The binder covered a patch of inositol monophosphatase 1 made up of exposed strand edges and the helix beside them, where free backbone groups lay next to hydrophobic side chains. All structures here were computed, and every verdict on binding is a prediction drawn from the modelled interface, with nothing measured.

Target sequence: MLSVRIRGVGTAAVNMCLVATGVADAYYEMGIHCWDMAGAGIIVTEAGGVLMDVTGGPFDLMSRRIIAANSKTLAERIAKEIQVIPLQRDDEE

Starting 93-residue binder: ERRRRAQIEVRLPFKSDDGGFPVLVFSEENLERGAELLFRLAFYYRRQGFERPYREAVRAAAELIAALGGIPDTDAVERRLYAQLDELDAELR

The two are predicted to dock like this:
């Protein structure tokens, strides 16, 4: 099915609120920090959405990587398309 | 199979020098709602003086509108949106 991917707008919290409301179907980012993920991630999960690492693995607050989506199936499809880049974790050094 | 085959994927450059990929994903059925909400967010950001999020939201809305209408010149759509925002702002004064 056709989807359109665009640059996120404003802060990570705003983008994740768009997912929580269902207006956007997913949001993903490499380079996000744990303080953004912690607050906004709860908004998504409380709305019934899912969080995942961009690798398809479990959400990792310190990895600096996130997929937030309105379904696990969509998150998994997105993860298969992402070329992961190396990032220093928030809990290192 | 009878799926529309126009796959449109728009990826933005890194959000920051630390390698971020801030991406929103919209399904085809959400393009109109997404464009409308992003346009309303742009007006909100404009009224608050949040210049960078304002420009990001206008560009995002323009990309969804261009995708929805099959318009190859997203920059033209963006210019039209700025003109519409100027008119709205003038009407509220």
């Amino acid at each position: 099915m056709l989807s359109v991917r665009i640059r996120g707008v404003g802060t990570a919290a705003v983008n994740m609120c768009l997912v929580a409301t269902g207006v956007a179907d997913a949001y993903y980012e490499m380079g996000i920090h744990c303080w953004d993920m912690a607050g906004a991630g709860i908004i998504v999960t409380e709305a019934g959405g899912v969080l995942m690492d961009v690798t398809g693995g479990p959400f990792d607050l310190m990895s600096r990587r996130i997929i937030a989506a309105n379904s696990k199936t969509l998150a998994e499809r997105i993860a298969k398309e992402i070329q992961v880049i190396p990032l220093q974790r928030d809990d290192e050094e | 199979e009878r799926r529309r085959r126009a796959q449109i994927e728009v990826r933005l450059p890194f959000k920051s020098d630390d390698g971020g990929f801030p991406v929103l994903v919209f399904s085809e059925e959400n393009l109109e709602r997404g464009a409308e909400l992003l346009f309303r967010l742009a007006f909100y950001y404009r009224r608050q003086g949040f210049e960078r999020p304002y420009r990001e939201a206008v560009r995002a809305a323009a990309e969804l509108i261009a995708a929805l209408g099959g318009i190859p010149d997203t920059d033209a759509v963006e210019r039209r949106l700025y003109a519409q925002l100027d008119e709205l702002d003038a009407e509220l004064r």

The first candidate combined V23N and S27K in the binder's second strand. Binder Val23 had paired its backbone with target Tyr28 and packed against that residue and Arg5, while Ser27 hydrogen-bonded to target Asp25. Basically, the swaps pushed predicted binding nowhere. Both positions kept their backbone hydrogen bonds, which probably mattered more than the side chains.

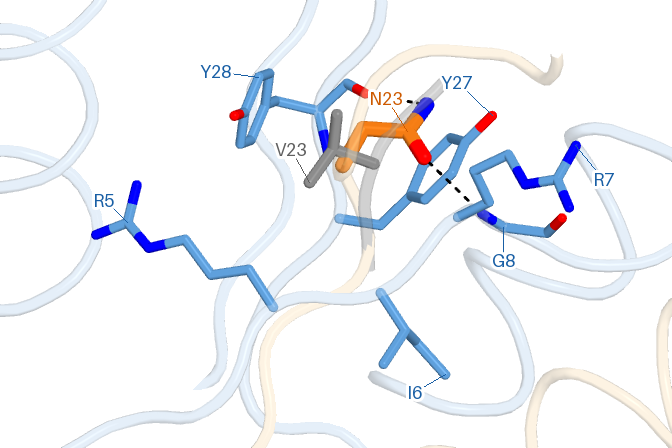
V23N near target Arg5 and Tyr28, with the old side chain gray, the new one orange and target residues blue. Throughout, dashed lines are the polar contacts of just the one model drawn; the text counts only contacts that most of the models share.

V23Y came with E28I, where the glutamate had rested on target Leu2. Carrying these, the binder was expected to attach about as firmly as the running best. Tyr23 reached target Ile6 and Arg7, and Ile28 paired its backbone with Leu2. However, the pose shifted and binder Leu64 left target Val4, so gains and losses may have cancelled.

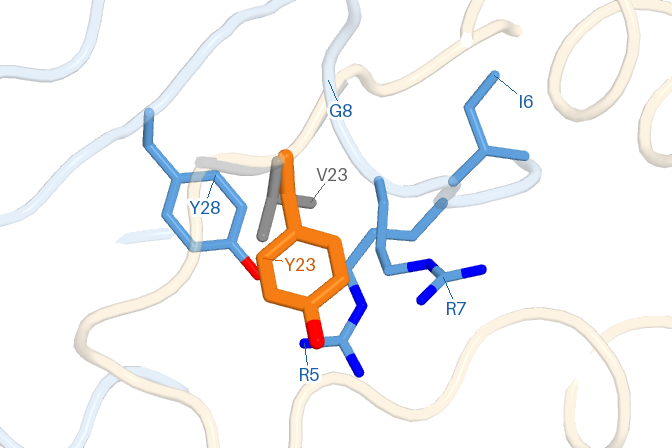
V23Y with target Arg5, Ile6, Arg7 and Tyr28.

Next came F14M and F21L. Binder Phe14 had only grazed target Arg7 and Ile85, whereas Phe21 packed on Met30 and Ile85 and paired its backbone with Met30. The combination was likely an improvement and became the running best. Met14 settled on target Tyr28, and Leu21 traded its Met30 pairing for contact with Arg7. Flexible side chains may have fitted better than rings, though neither swap was tested alone.

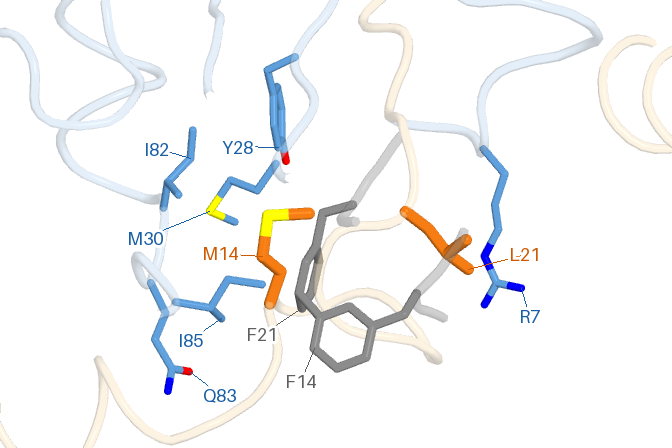
F21L and F14M among target Arg7, Tyr28, Met30 and Ile85.

A67F replaced an alanine in the binder's second helix that just brushed target Val4. It left the design a weaker predicted binder. The ring did pack on Val4, but perhaps crowded a spot suited to something small.

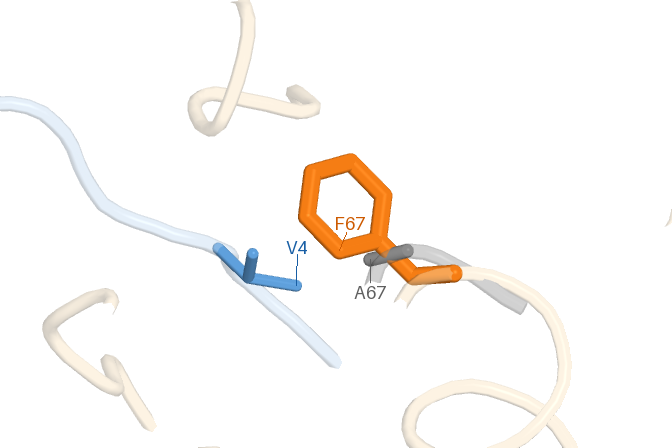
A67F beside target Val4.

L12F was paired with N30Y. Binder Leu12 had no steady contact, while Asn30, in the first helix, hydrogen-bonded to target Asp25 and the Gly22 backbone and touched target Val23. Predicted engagement fell far below the running best, and no reliable pose emerged. Tyrosine may have been too bulky for Asn30's polar niche, although L12F could have contributed.

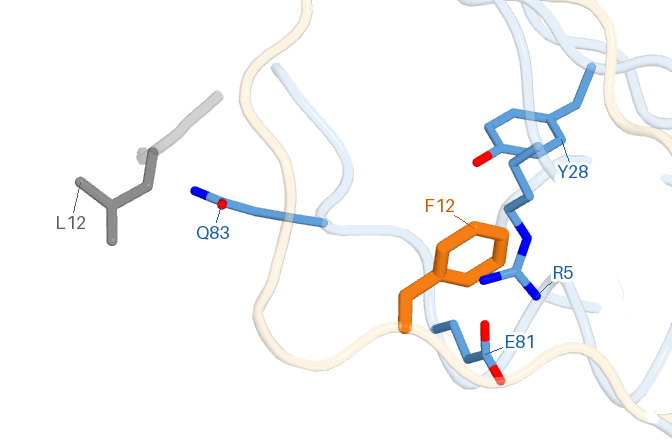
L12F laid onto the earlier design's pose, near target Arg5, Tyr28, Glu81 and Gln83.

G20N and P22G were then combined with S27K. Binder Gly20 had skimmed target Glu29, Met30 and Ile85, Pro22 had paired with Gly8 and packed on Gly8, Tyr27 and Glu29, and Ser27 still bonded to Asp25. The modelled association seemed to improve, and all three swaps were kept. In a shifted pose, Asn20 hardly touched the target, Gly22 retained the Gly8 pairing, and Lys27 lay against Met1 and Asp25. Losing the rigid proline may have let the strand settle, and lysine suits an acidic neighbor, but the credit could not be divided.

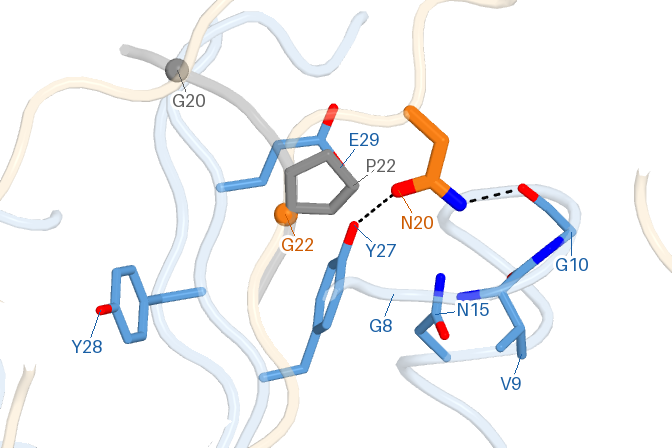
P22G and G20N near target Gly8, Tyr27 and Glu29.

R11N and N30G changed a binder arginine with no steady partner and the asparagine bonded to target Asp25. In essence, they moved predicted binding neither up nor down. Neither new residue held a contact, though binder Asn20 gained a hydrogen bond with target Arg7. Asn30's bond was apparently dispensable here, so bulk looked a likelier problem for the earlier tyrosine.

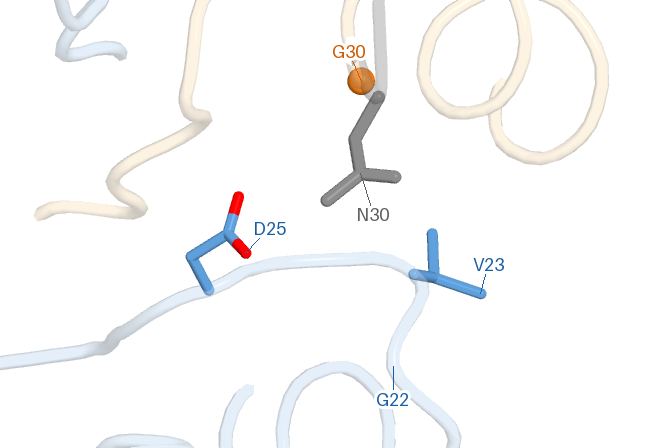
N30G beside target Gly22, Val23 and Asp25.

Another candidate carried N30E, E56D and A67M. Binder Asn30 had bonded to target Asp25, Glu56 had packed on Val9 and bonded to the Gly10 backbone, and Ala67 sat near Val4. This binder was predicted to attach far less firmly, and no trustworthy pose was found. Glu30 could have repelled Asp25, Asp56 could have fallen short of Gly10, and Met67 could have crowded Val4.

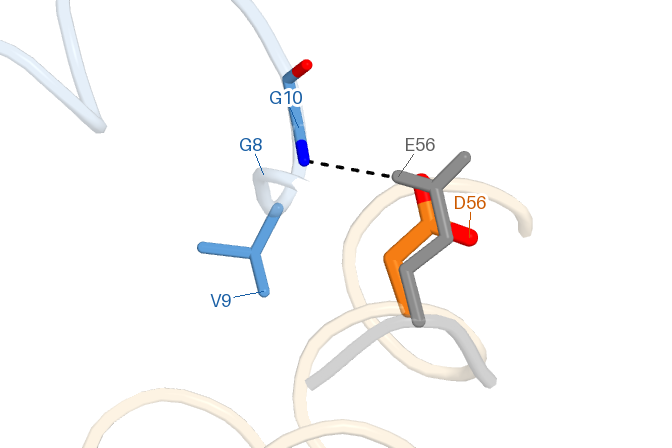
E56D with target Gly8, Val9 and Gly10.

V10I and K15R lay in the binder's first strand, where Val10 had no lasting contact and Lys15 only grazed target Gly31. They were likely a wash. Neither replacement engaged the target, as might be expected of conservative changes at the margin.

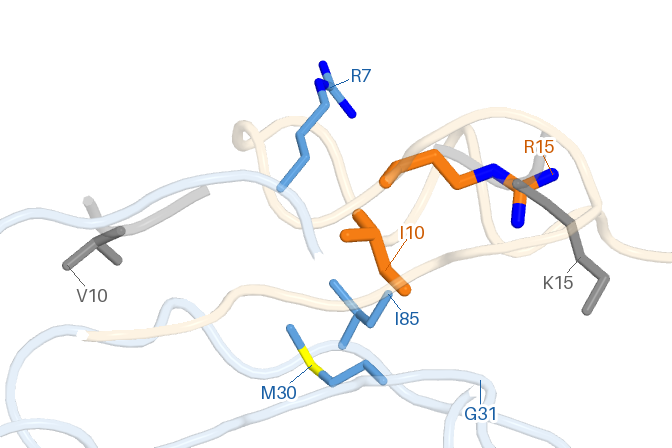
K15R and V10I near target Arg7, Met30, Gly31 and Ile85, with the old binder laid onto the new pose.

L37A shortened a leucine in the binder's first helix that had packed on target Leu18 and Val23. It made for a stronger predicted binder and was carried forward. Ala37 touched only target Val23. The contacts alone did not explain the gain, but a smaller side chain may have let the helix sit more comfortably.

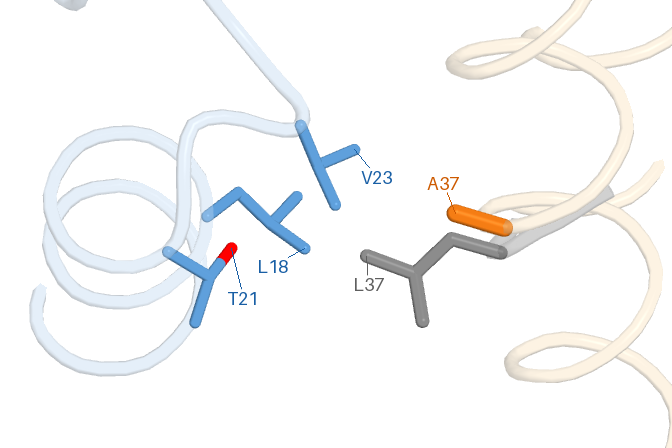
L37A facing target Leu18, Thr21 and Val23.

F50Y and G70E altered binder loop residues with no steady hold on the target. Computed engagement rose, making this the running best. Neither new residue made a lasting contact, but the pose shifted. Binder Glu9 formed a salt bridge with target Arg77, Arg11 came near that same positive charge, and Ser16 hydrogen-bonded to target Glu29. Meanwhile, the backbone pairing with target Ile6 and Gly8 was lost. The benefit was presumably indirect, through the binder's shape or placement.

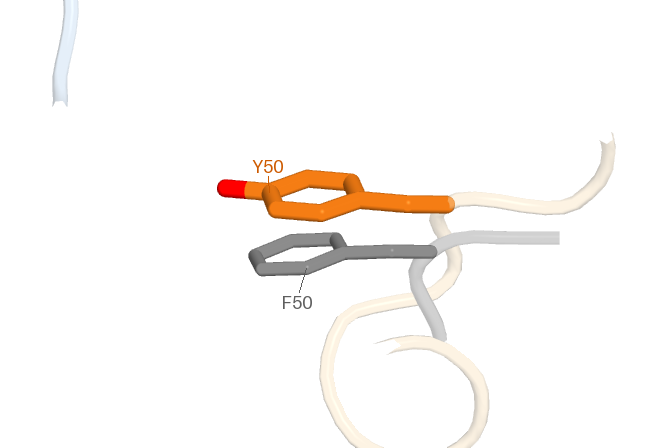
F50Y, with no target residue close enough to be drawn.

M14F, D17E and K27S followed. Binder Met14 had brushed target Asn15, Asp17 had packed on Gly10 and bonded to the Thr11 backbone, and Lys27 had lain along Asp25 and Leu74, near Arg77. The predicted association seemed to deteriorate. Phe14 reached target Thr11 and Ser27 bonded to Asp25, but Glu17 lost its hold and binder Ser16 let go of Glu29. Glutamate may have been too long for the backbone bond, though the two reversions could also have cost something.

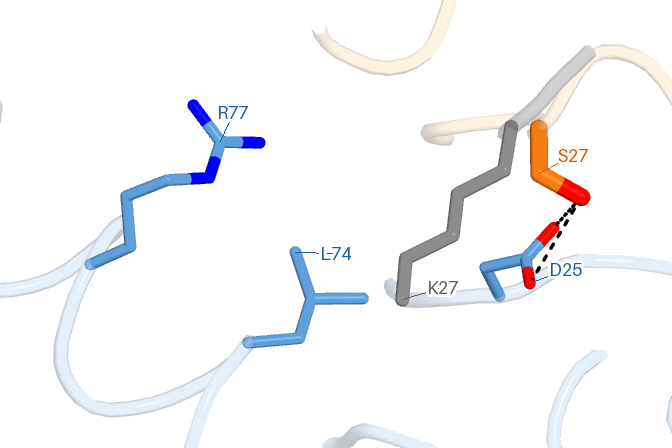
K27S among target Asp25, Leu74 and Arg77.

P53R and E56Q sat in the binder's second helix, where Pro53 rested on target Thr11 and Glu56 no longer had a steady partner. Basically, they left predicted binding where it was. Gln56 stayed unengaged, while Arg53 kept the Thr11 contact and bonded to the target Val9 backbone. Binder Leu24 lost contact with target Leu18, possibly offsetting that gain.

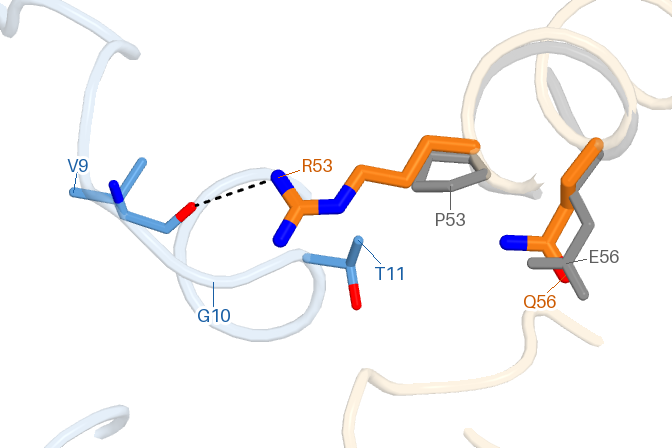
P53R and E56Q near target Val9, Gly10 and Thr11.

L24V and V25S changed the middle of the binder's second strand. Leu24 had packed on target Asn15, Leu18 and Tyr27, and Val25 had paired with Asp25 and Ala26 while packing on Ala26 and Tyr28. With both swaps, the binder was expected to hold on far less firmly. It took a different pose, with Val24 against target Ile6 and Gly8, and Ser25 keeping its backbone bonds but losing Tyr28. Pairing alone was apparently insufficient without the hydrophobic packing.

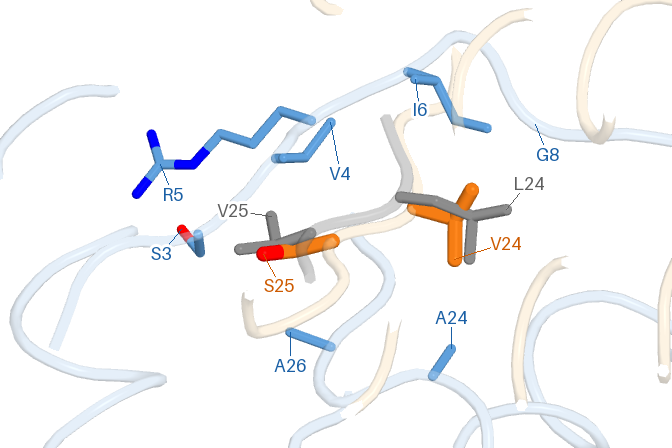
L24V and V25S with target Ile6, Gly8, Ala24 and Ala26.

P53R returned alongside R93Q, replacing the proline on target Thr11 and the binder's unengaged terminal arginine. This was likely an even trade. Gln93 found no partner, and Arg53 again bonded to the target Val9 backbone as binder Leu24 left Leu18, suggesting the same exchange as before.

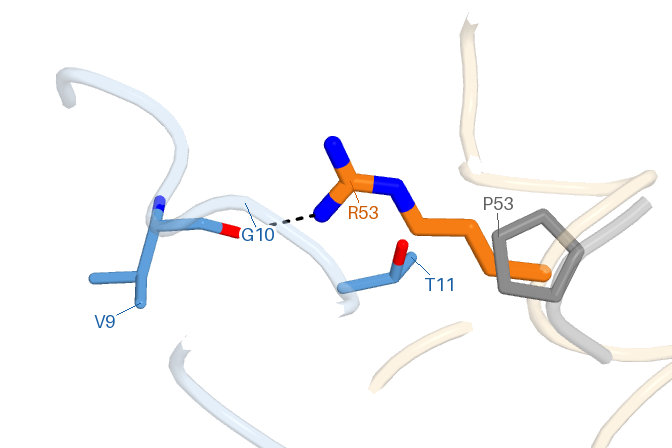
P53R beside target Val9, Gly10 and Thr11.

G34D and Y45L fell in the binder's first helix, where Gly34 lightly touched target Val23 and Tyr45 skimmed Thr11 and Val14. They left a much weaker predicted binder, with no dependable pose. Aspartate would have put bulk and charge against a hydrophobic residue, though losing Tyr45 may also have mattered.

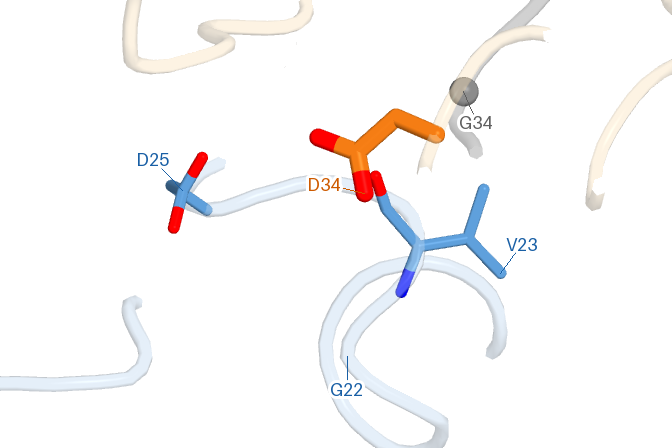
G34D near target Gly22, Val23 and Asp25.

V23F was tried with G34M. Binder Val23 had paired with and packed on target Tyr28, and Gly34 lay close to target Val23. Predicted engagement dropped sharply. Phe23 added contacts with target Arg5 and Arg7, and Met34 packed on target Val23 and Ala24. But the pose shifted, breaking the salt bridges from binder Glu9 and Arg11 to target Arg77 and Glu81. Since position 23 had tolerated tyrosine in an earlier background, crowding at 34 was the likelier cause, although this was not isolated.

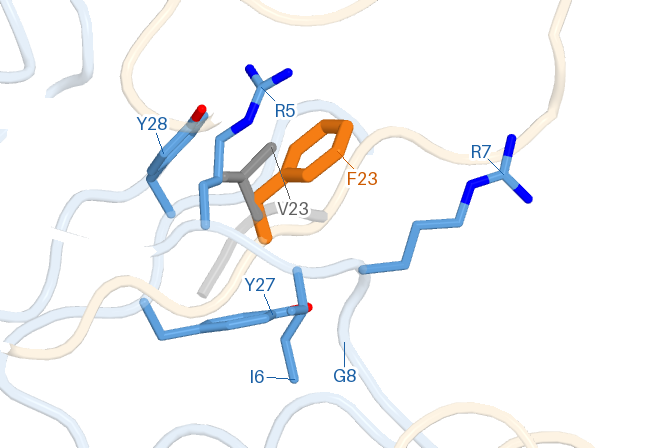
V23F with target Arg5, Arg7 and Tyr28.

The overall best was the candidate that added F50Y and G70E to F14M, F21L, G20N, P22G, S27K and L37A. It was predicted to bind far better than the start, with a confidently modelled interface.

Final binder sequence: ERRRRAQIEVRLPMKSDDGNLGVLVFKEENLERGAEALFRLAFYYRRQGYERPYREAVRAAAELIAALGEIPDTDAVERRLYAQLDELDAELR

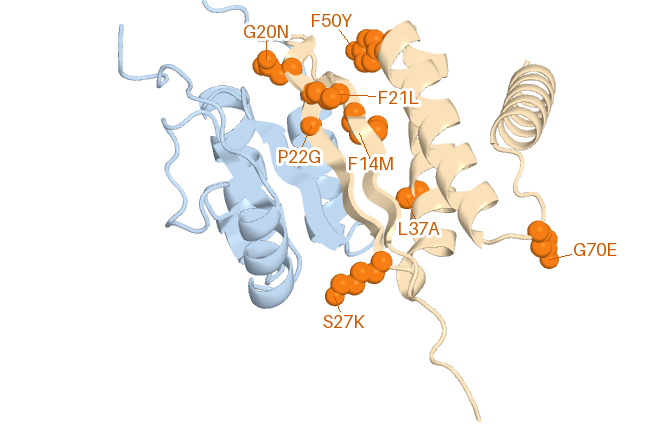
The final complex, with the target pale blue, the binder pale orange and side chains that differ from the start as orange spheres.

For this target, the predictions favored a binder strand pairing with target Asp25, Ala26 and Tyr28 through positions 23, 25 and 27. Position 23 accepted varied side chains, but Leu24 and Val25 together seemed to supply essential hydrophobic packing, with Phe26 covering target Val23 and Ala24. The favored design surrounded this core with polar contacts: binder Glu9 to target Arg77, Arg11 to Glu81, Ser16 to Glu29, Asp17 to the Thr11 backbone and Asn20 to the Gly31 backbone.

On the helix facing target Val23, the predictions favored small residues: alanine at 37, glycine at 34, and asparagine or glycine at 30. They argued against phenylalanine at 67 and, less certainly because those swaps came in combination, against bulk or negative charge at 30 and 34 and against shrinking 24 and 25. Extra contacts alone were a poor guide to predicted binding.